# Mutating a minibinder against a Corallococcus ParB/Sulfiredoxin domain-containing protein

## The starting design

The starting design was a 71-residue helical minibinder directed at a ParB/Sulfiredoxin domain-containing protein from Corallococcus sp. CA054B. All structures and binding effects described here came from computation, and none was measured.

Target sequence: MAASSQRRWVLPRSGVRPVPRRDSLLRGSAPPPSQAVLSPQRSPEAVMGVVMVRIDSIIPPHEVRDDGKLAALRESMEENGWQGRPLLGVAHPSAVGAFLALTGSHRTAAAQEAGLEEVPVYVAQLGGGLHVHESIHGDSLRNERDNPIEQEDLADYLRPWDPGAAALAEAEDAASADE

Starting binder sequence: QSFEEIIEEIRKDAKRLIKEAKEKGEVNQEVLVELAQKIFEKYAKLVDSKKEKKLIFGYAFQFLLDAYLSQ

In silico complex, binder last:
């Protein structure tokens, strides 16, 4: 039964994500876990929320294909930094401290070119056999039958486990349709 | 005013804004974006560093969501 609760955004319990020390706050990144066991856990209680993530720790979902869209985003970010909804991502199971972006390849590339050190990433909670599949041809989010999930279908797969992530996926679909 | 002090003021504003928003109705993604924009507009003009200015919106969004989930 789908939950009727409208807000399933689970905060990390205190101490789950290292609290930035005063001297590290302005550098805009959390250091990766040093002796990492791969985190985060893939259980329903896994840490999720929005975190500021170093841009070089984000694995984009695909190559950028629209140079005009990229240039406009870069110019905006050069002036004001990241604006609007956070990037939708998941914690990478093998690359410690990295996140697979599920959408937002143009915004990721623009942030890189604009020289942003950190960007906001909503870390989706996965359930129902959803998992990251790693490949030399690229990483992808796959369903319980190990089939890749297309971007247009992300919201439906995410909604039972993370309605906030589904809302972000819907917003990404709407933005793409207006192009 | 140091960037660390500005960040703490943002954290305080985020808590207040979320409390007020919950009293008015549903808080969804669009509301969070609107509130983060308000914080950005208030504080972007107070920082001296262009690098720091570029971080304000992201941290505002993080703190708003943290406040939403904790309240």
């Amino acid at each position: 039964m789908a939950a009727s609760s409208q807000r399933r955004w689970v905060l990390p319990r205190s101490g789950v994500r290292p609290v930035p020390r005063r001297d590290s706050l302005l550098r805009g990144s959390a250091p990766p876990p040093s002796q990492a066991v791969l985190s985060p856990q893939r259980s329903p209680e896994a840490v999720m929320g929005v975190v500021m993530v170093r841009i070089d720790s984000i694995i984009p979902p695909h190559e950028v294909r629209d140079d005009g869209k990229l240039a406009a985003l870069r110019e905006s970010m050069e002036e004001n930094g990241w604006q609007g909804r956070p990037l939708l991502g998941v914690a990478h199971p093998s690359a410690v401290g990295a996140f697979l972006a599920l959408t937002g390849s143009h915004r990721t590339a623009a942030a890189q070119e604009a020289g942003l050190e950190e960007v906001p990433v909503y870390v989706a909670q996965l359930g129902g056999g959803l998992h990251v599949h790693e490949s030399i041809h690229g990483d992808s989010l796959r369903n319980e039958r190990d089939n890749p999930i297309e971007q247009e279908d992300l919201a439906d797969y995410l909604r039972p486990w993370d309605p906030g992530a589904a809302a972000l996926a819907e917003a990404e679909d709407a933005a793409s349709a207006d192009e | 005013q140091s960037f660390e002090e500005i960040i703490e003021e943002i954290r305080k504003d985020a808590k207040r804004l979320i409390k007020e928003a919950k009293e008015k109705g549903e808080v969804n993604q669009e509301v969070l974006v609107e509130l983060a924009q308000k914080i950005f507009e208030k504080y972007a003009k107070l920082v001296d560093s262009k690098k720091e200015k570029k971080l304000i919106f992201g941290y505002a969004f993080q703190f708003l969501l943290d406040a939403y989930l904790s309240q």

The binder met the target through its second and third helices. From helix 2, Gln29, Leu32, Val33 and Phe40 reached target Leu168, Trp9 and the loop spanning Asn80 to Arg85. Early in helix 3, Lys51 and Lys53 formed salt bridges with target Glu117 and Glu79. Further along, Phe57 lay against the same loop, while Tyr59, Phe61, Gln62 and Leu65 covered the strand bearing target Val50 and Met52.

Each mutant was built from, and compared with, the best design up to that point, termed the incumbent.

## Ile7Ala and Tyr59Leu

This mutant underperformed severely in silico and could not be placed confidently on the target. Tyr59, in helix 3, had packed against target Met52 and hydrogen-bonded to Glu118, a bond leucine cannot make. Ile7 had no steady target contact, but shortening it may have loosened helix 1 within the fold.

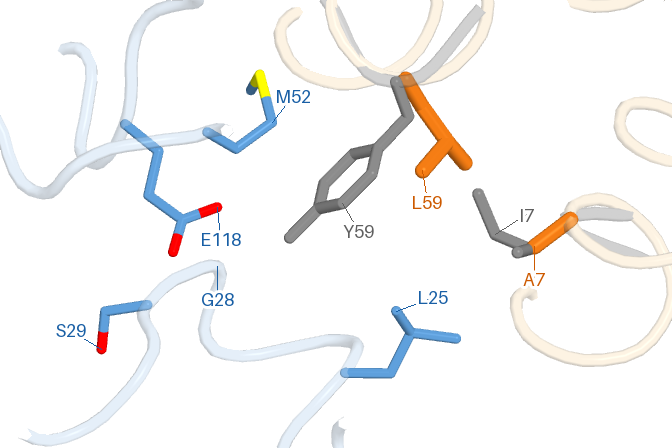
Tyr59Leu and Ile7Ala overlaid on the earlier pose near target Met52 and Glu118, with old side chains gray, new ones orange and target residues blue. In every panel, a dashed line is a polar contact in that particular model; the text goes by what most predictions agree on, which may be fewer bonds.

## Val33Leu and Leu55Ser

The pair was predicted to be highly damaging. In helix 2, Val33 had touched target Gly84 and Arg85, whereas leucine kept only Gly84. In helix 3, serine gave up most of the packing of Leu55 against target Glu118. The binder shifted, gaining contacts around target Trp9 but breaking the bonds from Lys53 to target Glu79.

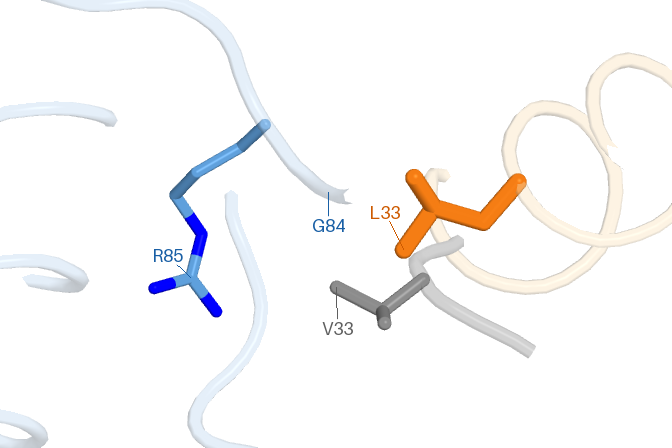
Val33Leu beside target Gly84 and Arg85.

## Glu52Phe and Tyr59Leu

With these mutations the design was a far poorer predicted binder, again without a reliable pose. Binder Glu52, in helix 3, had made no steady target contact. Because Tyr59Leu had now accompanied this outcome twice, removal of the tyrosine was the likelier cause, although it was never tested alone.

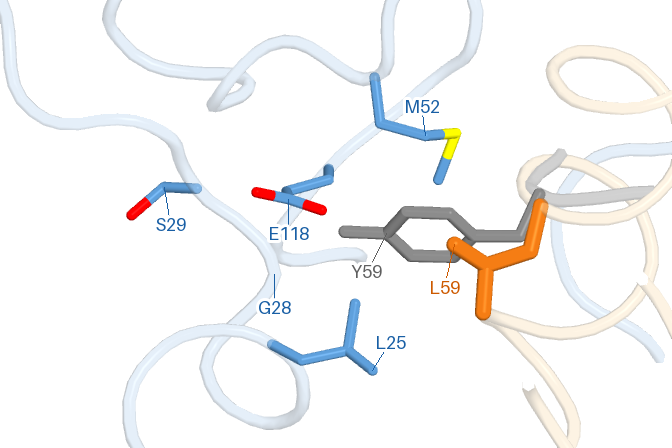
Tyr59Leu overlaid on the earlier pose near target Met52 and Glu118.

## Lys51Met and Phe57Met

Placing two methionines in helix 3 was predicted to be very damaging, and no convincing complex emerged. Lys51 lost the charge that had paired with target Glu117. Phe57 had rested on target Trp82, Gln83 and Gly84, and a flexible methionine may cover such a glycine-containing loop less well than a flat ring.

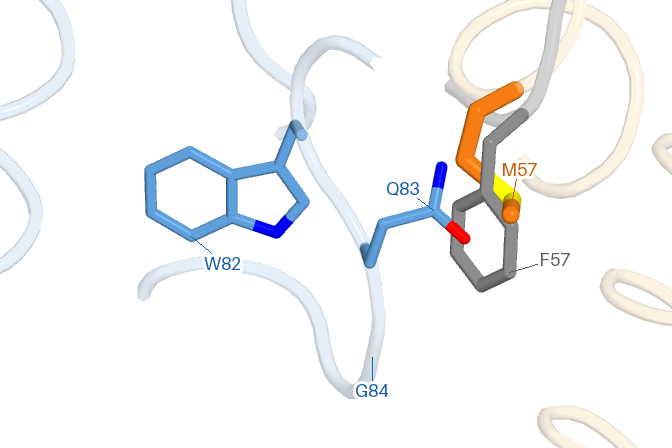
Phe57Met overlaid on the earlier pose against target Trp82, Gln83 and Gly84.

## Glu26Gln and Gln29Ser

This mutant underperformed the incumbent in silico. Loop position 26 stayed clear of the target. Gln29, near the start of helix 2, had packed on target Arg85 and Leu168, while serine instead hydrogen-bonded to the backbone of target Trp9 in a shifted pose. Further contacts appeared with target Arg8, Leu11 and Ser14, so the contacts alone did not explain the decline.

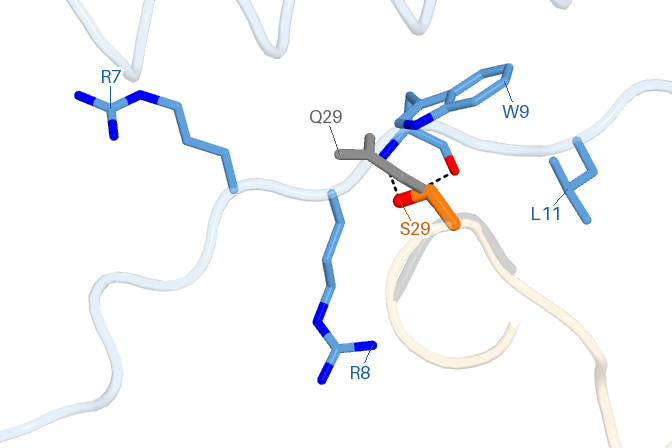
Gln29Ser near target Arg8, Trp9 and Leu11, with the old binder overlaid on the new pose.

## Gln29Phe and Tyr59Phe

A poorer predicted binder resulted from this pair. Phe29 reached a largely hydrophobic pocket formed by target Trp9, Tyr122, Gly164, Ala167 and Leu168. Phe59 still packed on target Met52 but lacked the hydroxyl that had bonded to Glu118. The pose moved and Gln62 lost its bond to the target Met52 backbone, so polar losses may have outweighed the added packing.

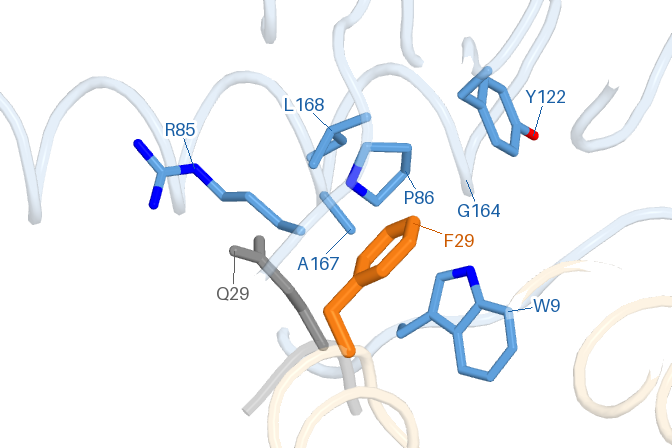
Gln29Phe among target Trp9, Tyr122, Ala167 and Leu168.

## Lys53Asn and Lys54Leu

Replacing both lysines was predicted to be severely damaging and left the binder's placement uncertain. From helix 3, Lys53 had bonded to the side chain and backbone of target Glu79, and Lys54 had packed against target Glu78, Gly81 and Leu116. Long, positive side chains plausibly suited this acidic helix end, and both replacements were shorter and neutral.

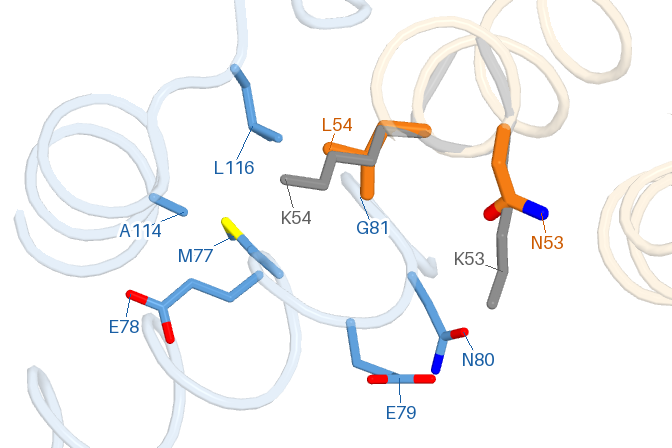
Lys53Asn and Lys54Leu overlaid on the earlier pose near target Glu78, Glu79 and Leu116.

## Glu26Asp and Gln62Lys

This mutant outperformed the starting design in silico and became the incumbent. Like the glutamate before it, Asp26 made no steady target contact. In helix 3, Lys62 retained the packing of Gln62 on target Val50, but its hydrogen bond went to the backbone of Val50 rather than Met52 as the pose adjusted. Lysine's aliphatic stem and donor tip may suit this strand, though the two mutations were not separated.

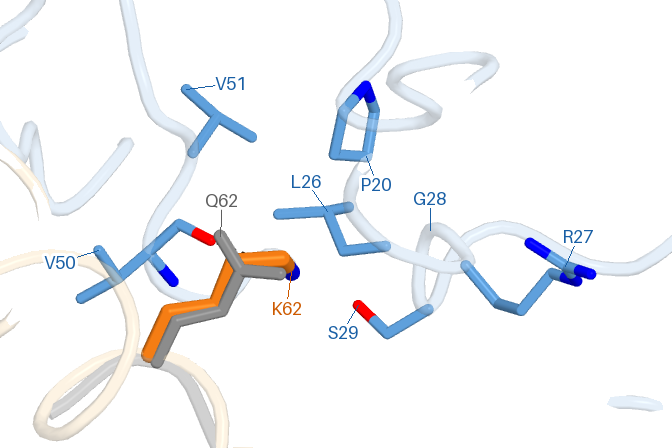
Gln62Lys beside target Val50 and Val51.

## Gln29Val and Leu65Trp

These mutations were predicted to be advantageous and were carried forward, together with Asp26 and Lys62, as the new incumbent. Gln29 had by then only grazed the target, whereas valine packed against target Trp9, Ala167, Leu168 and Ala171. Late in helix 3, Leu65 had touched target Gly49 and Tyr122, and the larger tryptophan spanned Leu11, Val50, Tyr122, Gly164 and Leu168.

The binder also shifted, so that Asp26 met target Val10, Val27 formed a backbone hydrogen bond with target Leu11, and Leu32 packed on that leucine. Fuller burial of the hydrophobic surface probably underlay the gain, which could not be assigned to either mutation alone.

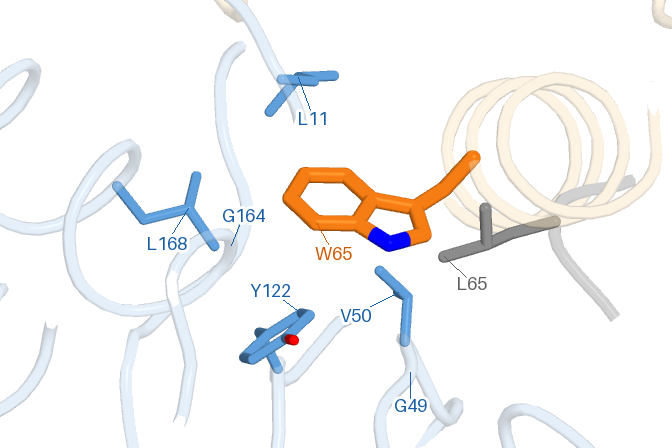
Leu65Trp among target Leu11, Val50, Tyr122 and Leu168.

## Phe40Met and Lys53Arg

The mutant was a poorer predicted binder than the incumbent. In helix 2, Met40 touched target Gln83 where phenylalanine had touched Asn80. Arginine preserved the charge of Lys53 but none of its bonds to target Glu79 and Asn80, suggesting that side-chain shape mattered too. The altered pose also lost the new contacts with target Val10 and Leu11.

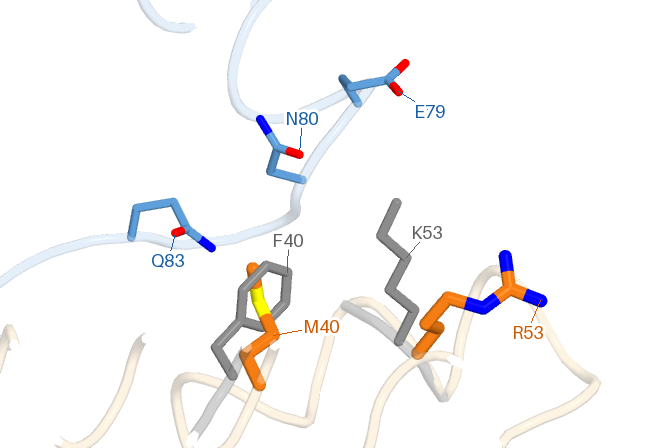
Phe40Met and Lys53Arg near target Glu79, Asn80 and Gln83.

## Gln37Arg and Lys62Phe

In silico, this pair underperformed by a wide margin. Arg37, in helix 2, lost the faint contact of glutamine with target Gln83. Phe62 still packed on target Val50 but could not hydrogen-bond to its backbone. The binder slipped, and Asp26, Val27 and Leu32 let go of target Val10 and Leu11, consistent with a polar tip at position 62 helping to set the pose.

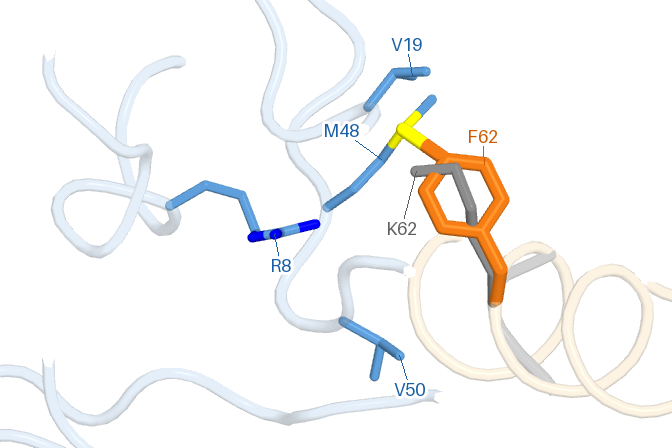
Lys62Phe near target Met48 and Val50, with the old binder overlaid on the new pose.

## Gly58Leu and Ser70Tyr

Predicted binding was far poorer with these helix 3 mutations. Gly58 had lightly touched target Met52 and Pro120. Leucine packed on both, and on Trp9 and Trp82, but in a different pose, which suggested that the original arrangement had no room for it. Tyr70 merely brushed target Arg7, where serine had made no steady contact.

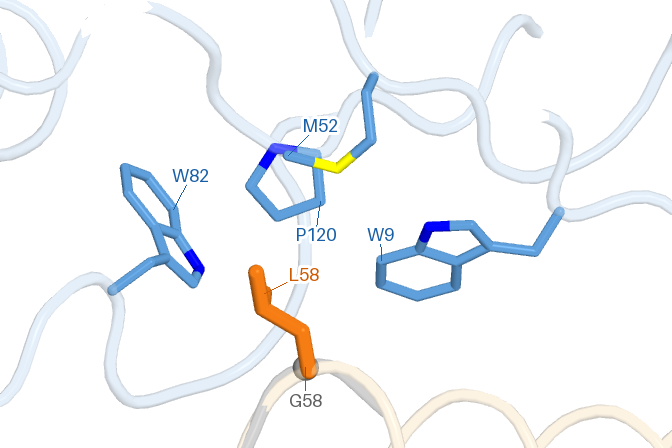
Gly58Leu among target Trp9, Met52, Trp82 and Pro120, with the old binder overlaid on the new pose.

## Val29Met and Lys51Val

This combination was predicted to be damaging. Met29 touched target Arg85 and Leu168 but gave up the valine's contacts with Trp9, Ala167 and Ala171. Val51 stayed against target Glu117 without a salt bridge. Val27 also lost its bond to target Leu11, and Trp65 its contact with target Leu168, perhaps because the longer methionine fitted poorly nearby.

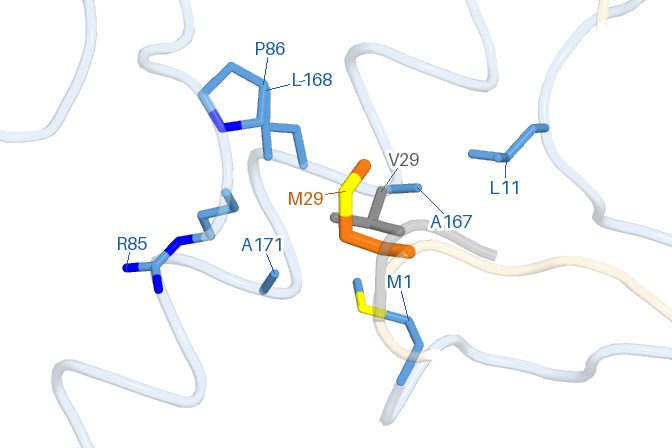
Val29Met near target Arg85, Ala167, Leu168 and Ala171.

## Phe57Ser and Tyr59Phe

The resulting mutant was a much poorer predicted binder and adopted a different pose. Phe57 had covered target Trp82 to Gly84 and Tyr59 had packed on target Met52, but neither replacement held a steady contact. Since Phe59 had retained Met52 in an earlier mutant, loss of the ring at position 57 was the more probable cause.

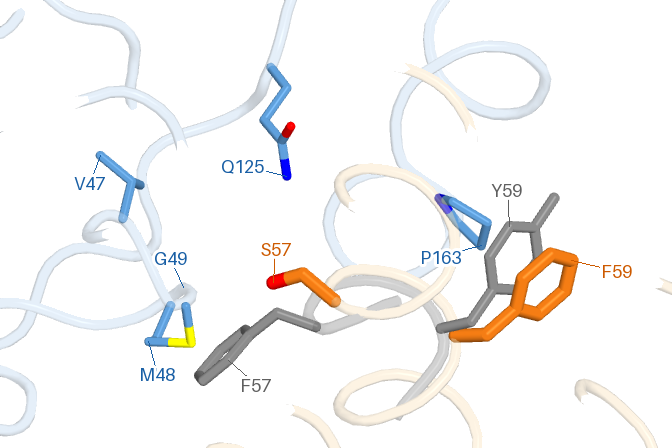
Phe57Ser and Tyr59Phe with target Val47, Met48 and Gly49, the old binder overlaid on the new pose.

## Asn28Glu and Trp65Leu

These mutations were predicted to do heavy damage. In the loop before helix 2, Glu28 lost the asparagine's contact with target Trp9. Leu65 touched only target Arg85, leaving the pocket that tryptophan had filled. As the binder moved, Val29 separated from target Ala167, Leu168 and Ala171, suggesting that its packing had depended on Trp65.

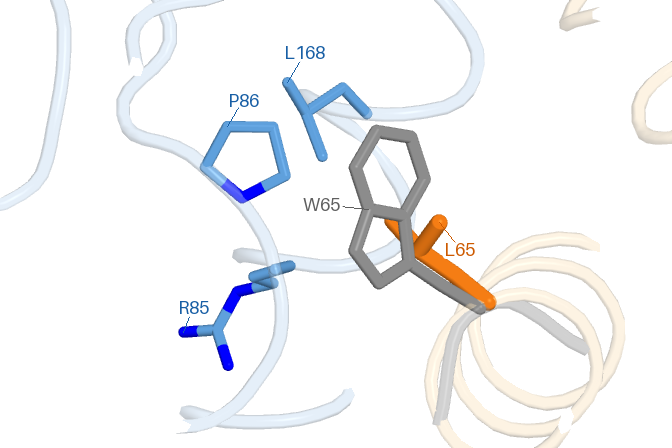
Trp65Leu near target Arg85, Pro86 and Leu168, with the old binder overlaid on the new pose.

## Val27Gln and Gln71Tyr

This mutant underperformed in silico. In the loop, Gln27 kept the backbone bond to target Leu11 and added a hydrogen bond to Arg13, while the previously free terminal residue, now tyrosine, grazed target Ser14. Asp26 lost its packing on target Val10, and Lys53 its packing on target Asn80. These small exchanges offered no clear explanation.

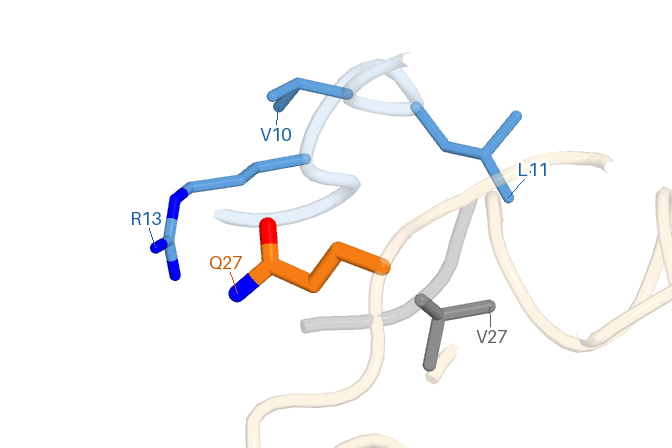
Val27Gln beside target Val10, Leu11 and Arg13.

## Asn28Asp and Lys51His

The pair was predicted to be tolerated, with essentially no change, and the incumbent was retained. Asp28 no longer touched target Trp9, and His51 packed on target Glu117 without a salt bridge. Both lost interactions therefore appeared dispensable, which pointed to Phe57Met, Val29Met and Trp65Leu as the likelier liabilities in earlier mutants involving these positions.

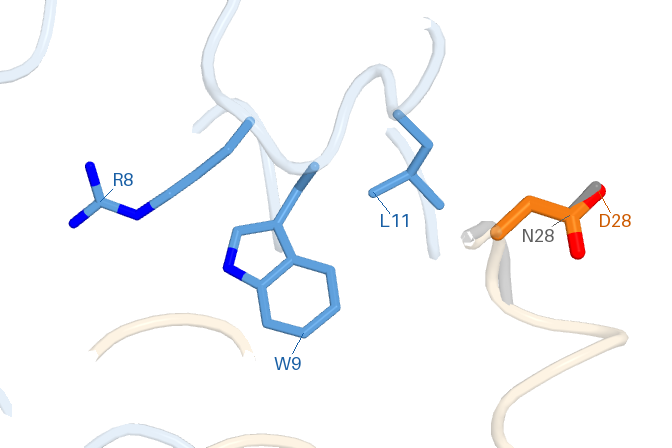
Asn28Asp near target Arg8, Trp9 and Leu11.

## The final design

The best design carried Glu26Asp, Gln29Val, Gln62Lys and Leu65Trp. It was a far better predicted binder than the starting design, and its interface was modelled with confidence.

Final binder sequence: QSFEEIIEEIRKDAKRLIKEAKEKGDVNVEVLVELAQKIFEKYAKLVDSKKEKKLIFGYAFKFLWDAYLSQ

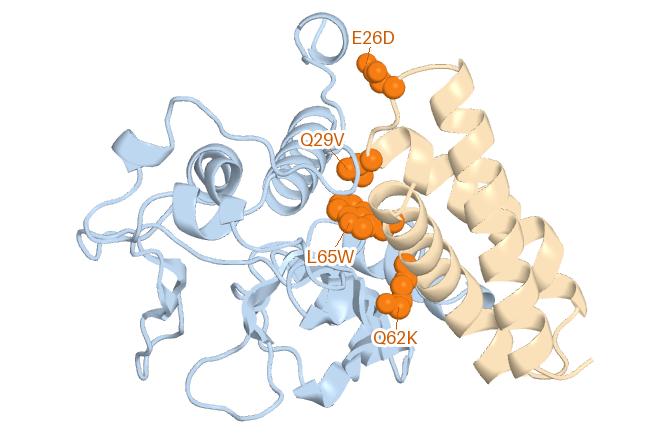
The final complex, with the target pale blue, the binder pale orange and side chains that differ from the start shown as orange spheres.

## What the target wants from a binder

Because mutations came in pairs, preferences at single positions remained inferences. The predictions favored filling the hydrophobic surface around target Trp9, Leu11, Tyr122 and Leu168 with a large aromatic at binder position 65 and a compact valine at 29, beside a loop bonded to the target Leu11 backbone. They also favored Phe57 over target Trp82 to Gly84, Tyr59 on target Met52, and a long hydrogen-bond donor such as Lys62 at target Val50. Lysines at 53 and 54 appeared to suit the acidic helix end at target Glu78 and Glu79, whereas the salt bridge from position 51 seemed optional.

The predictions disfavored bulk at Gly58, removal of the rings at 57, 59 or 65, an aromatic at 62, and even arginine at 53. Additional contacts did not ensure better predicted binding, particularly when they displaced those already holding the pose.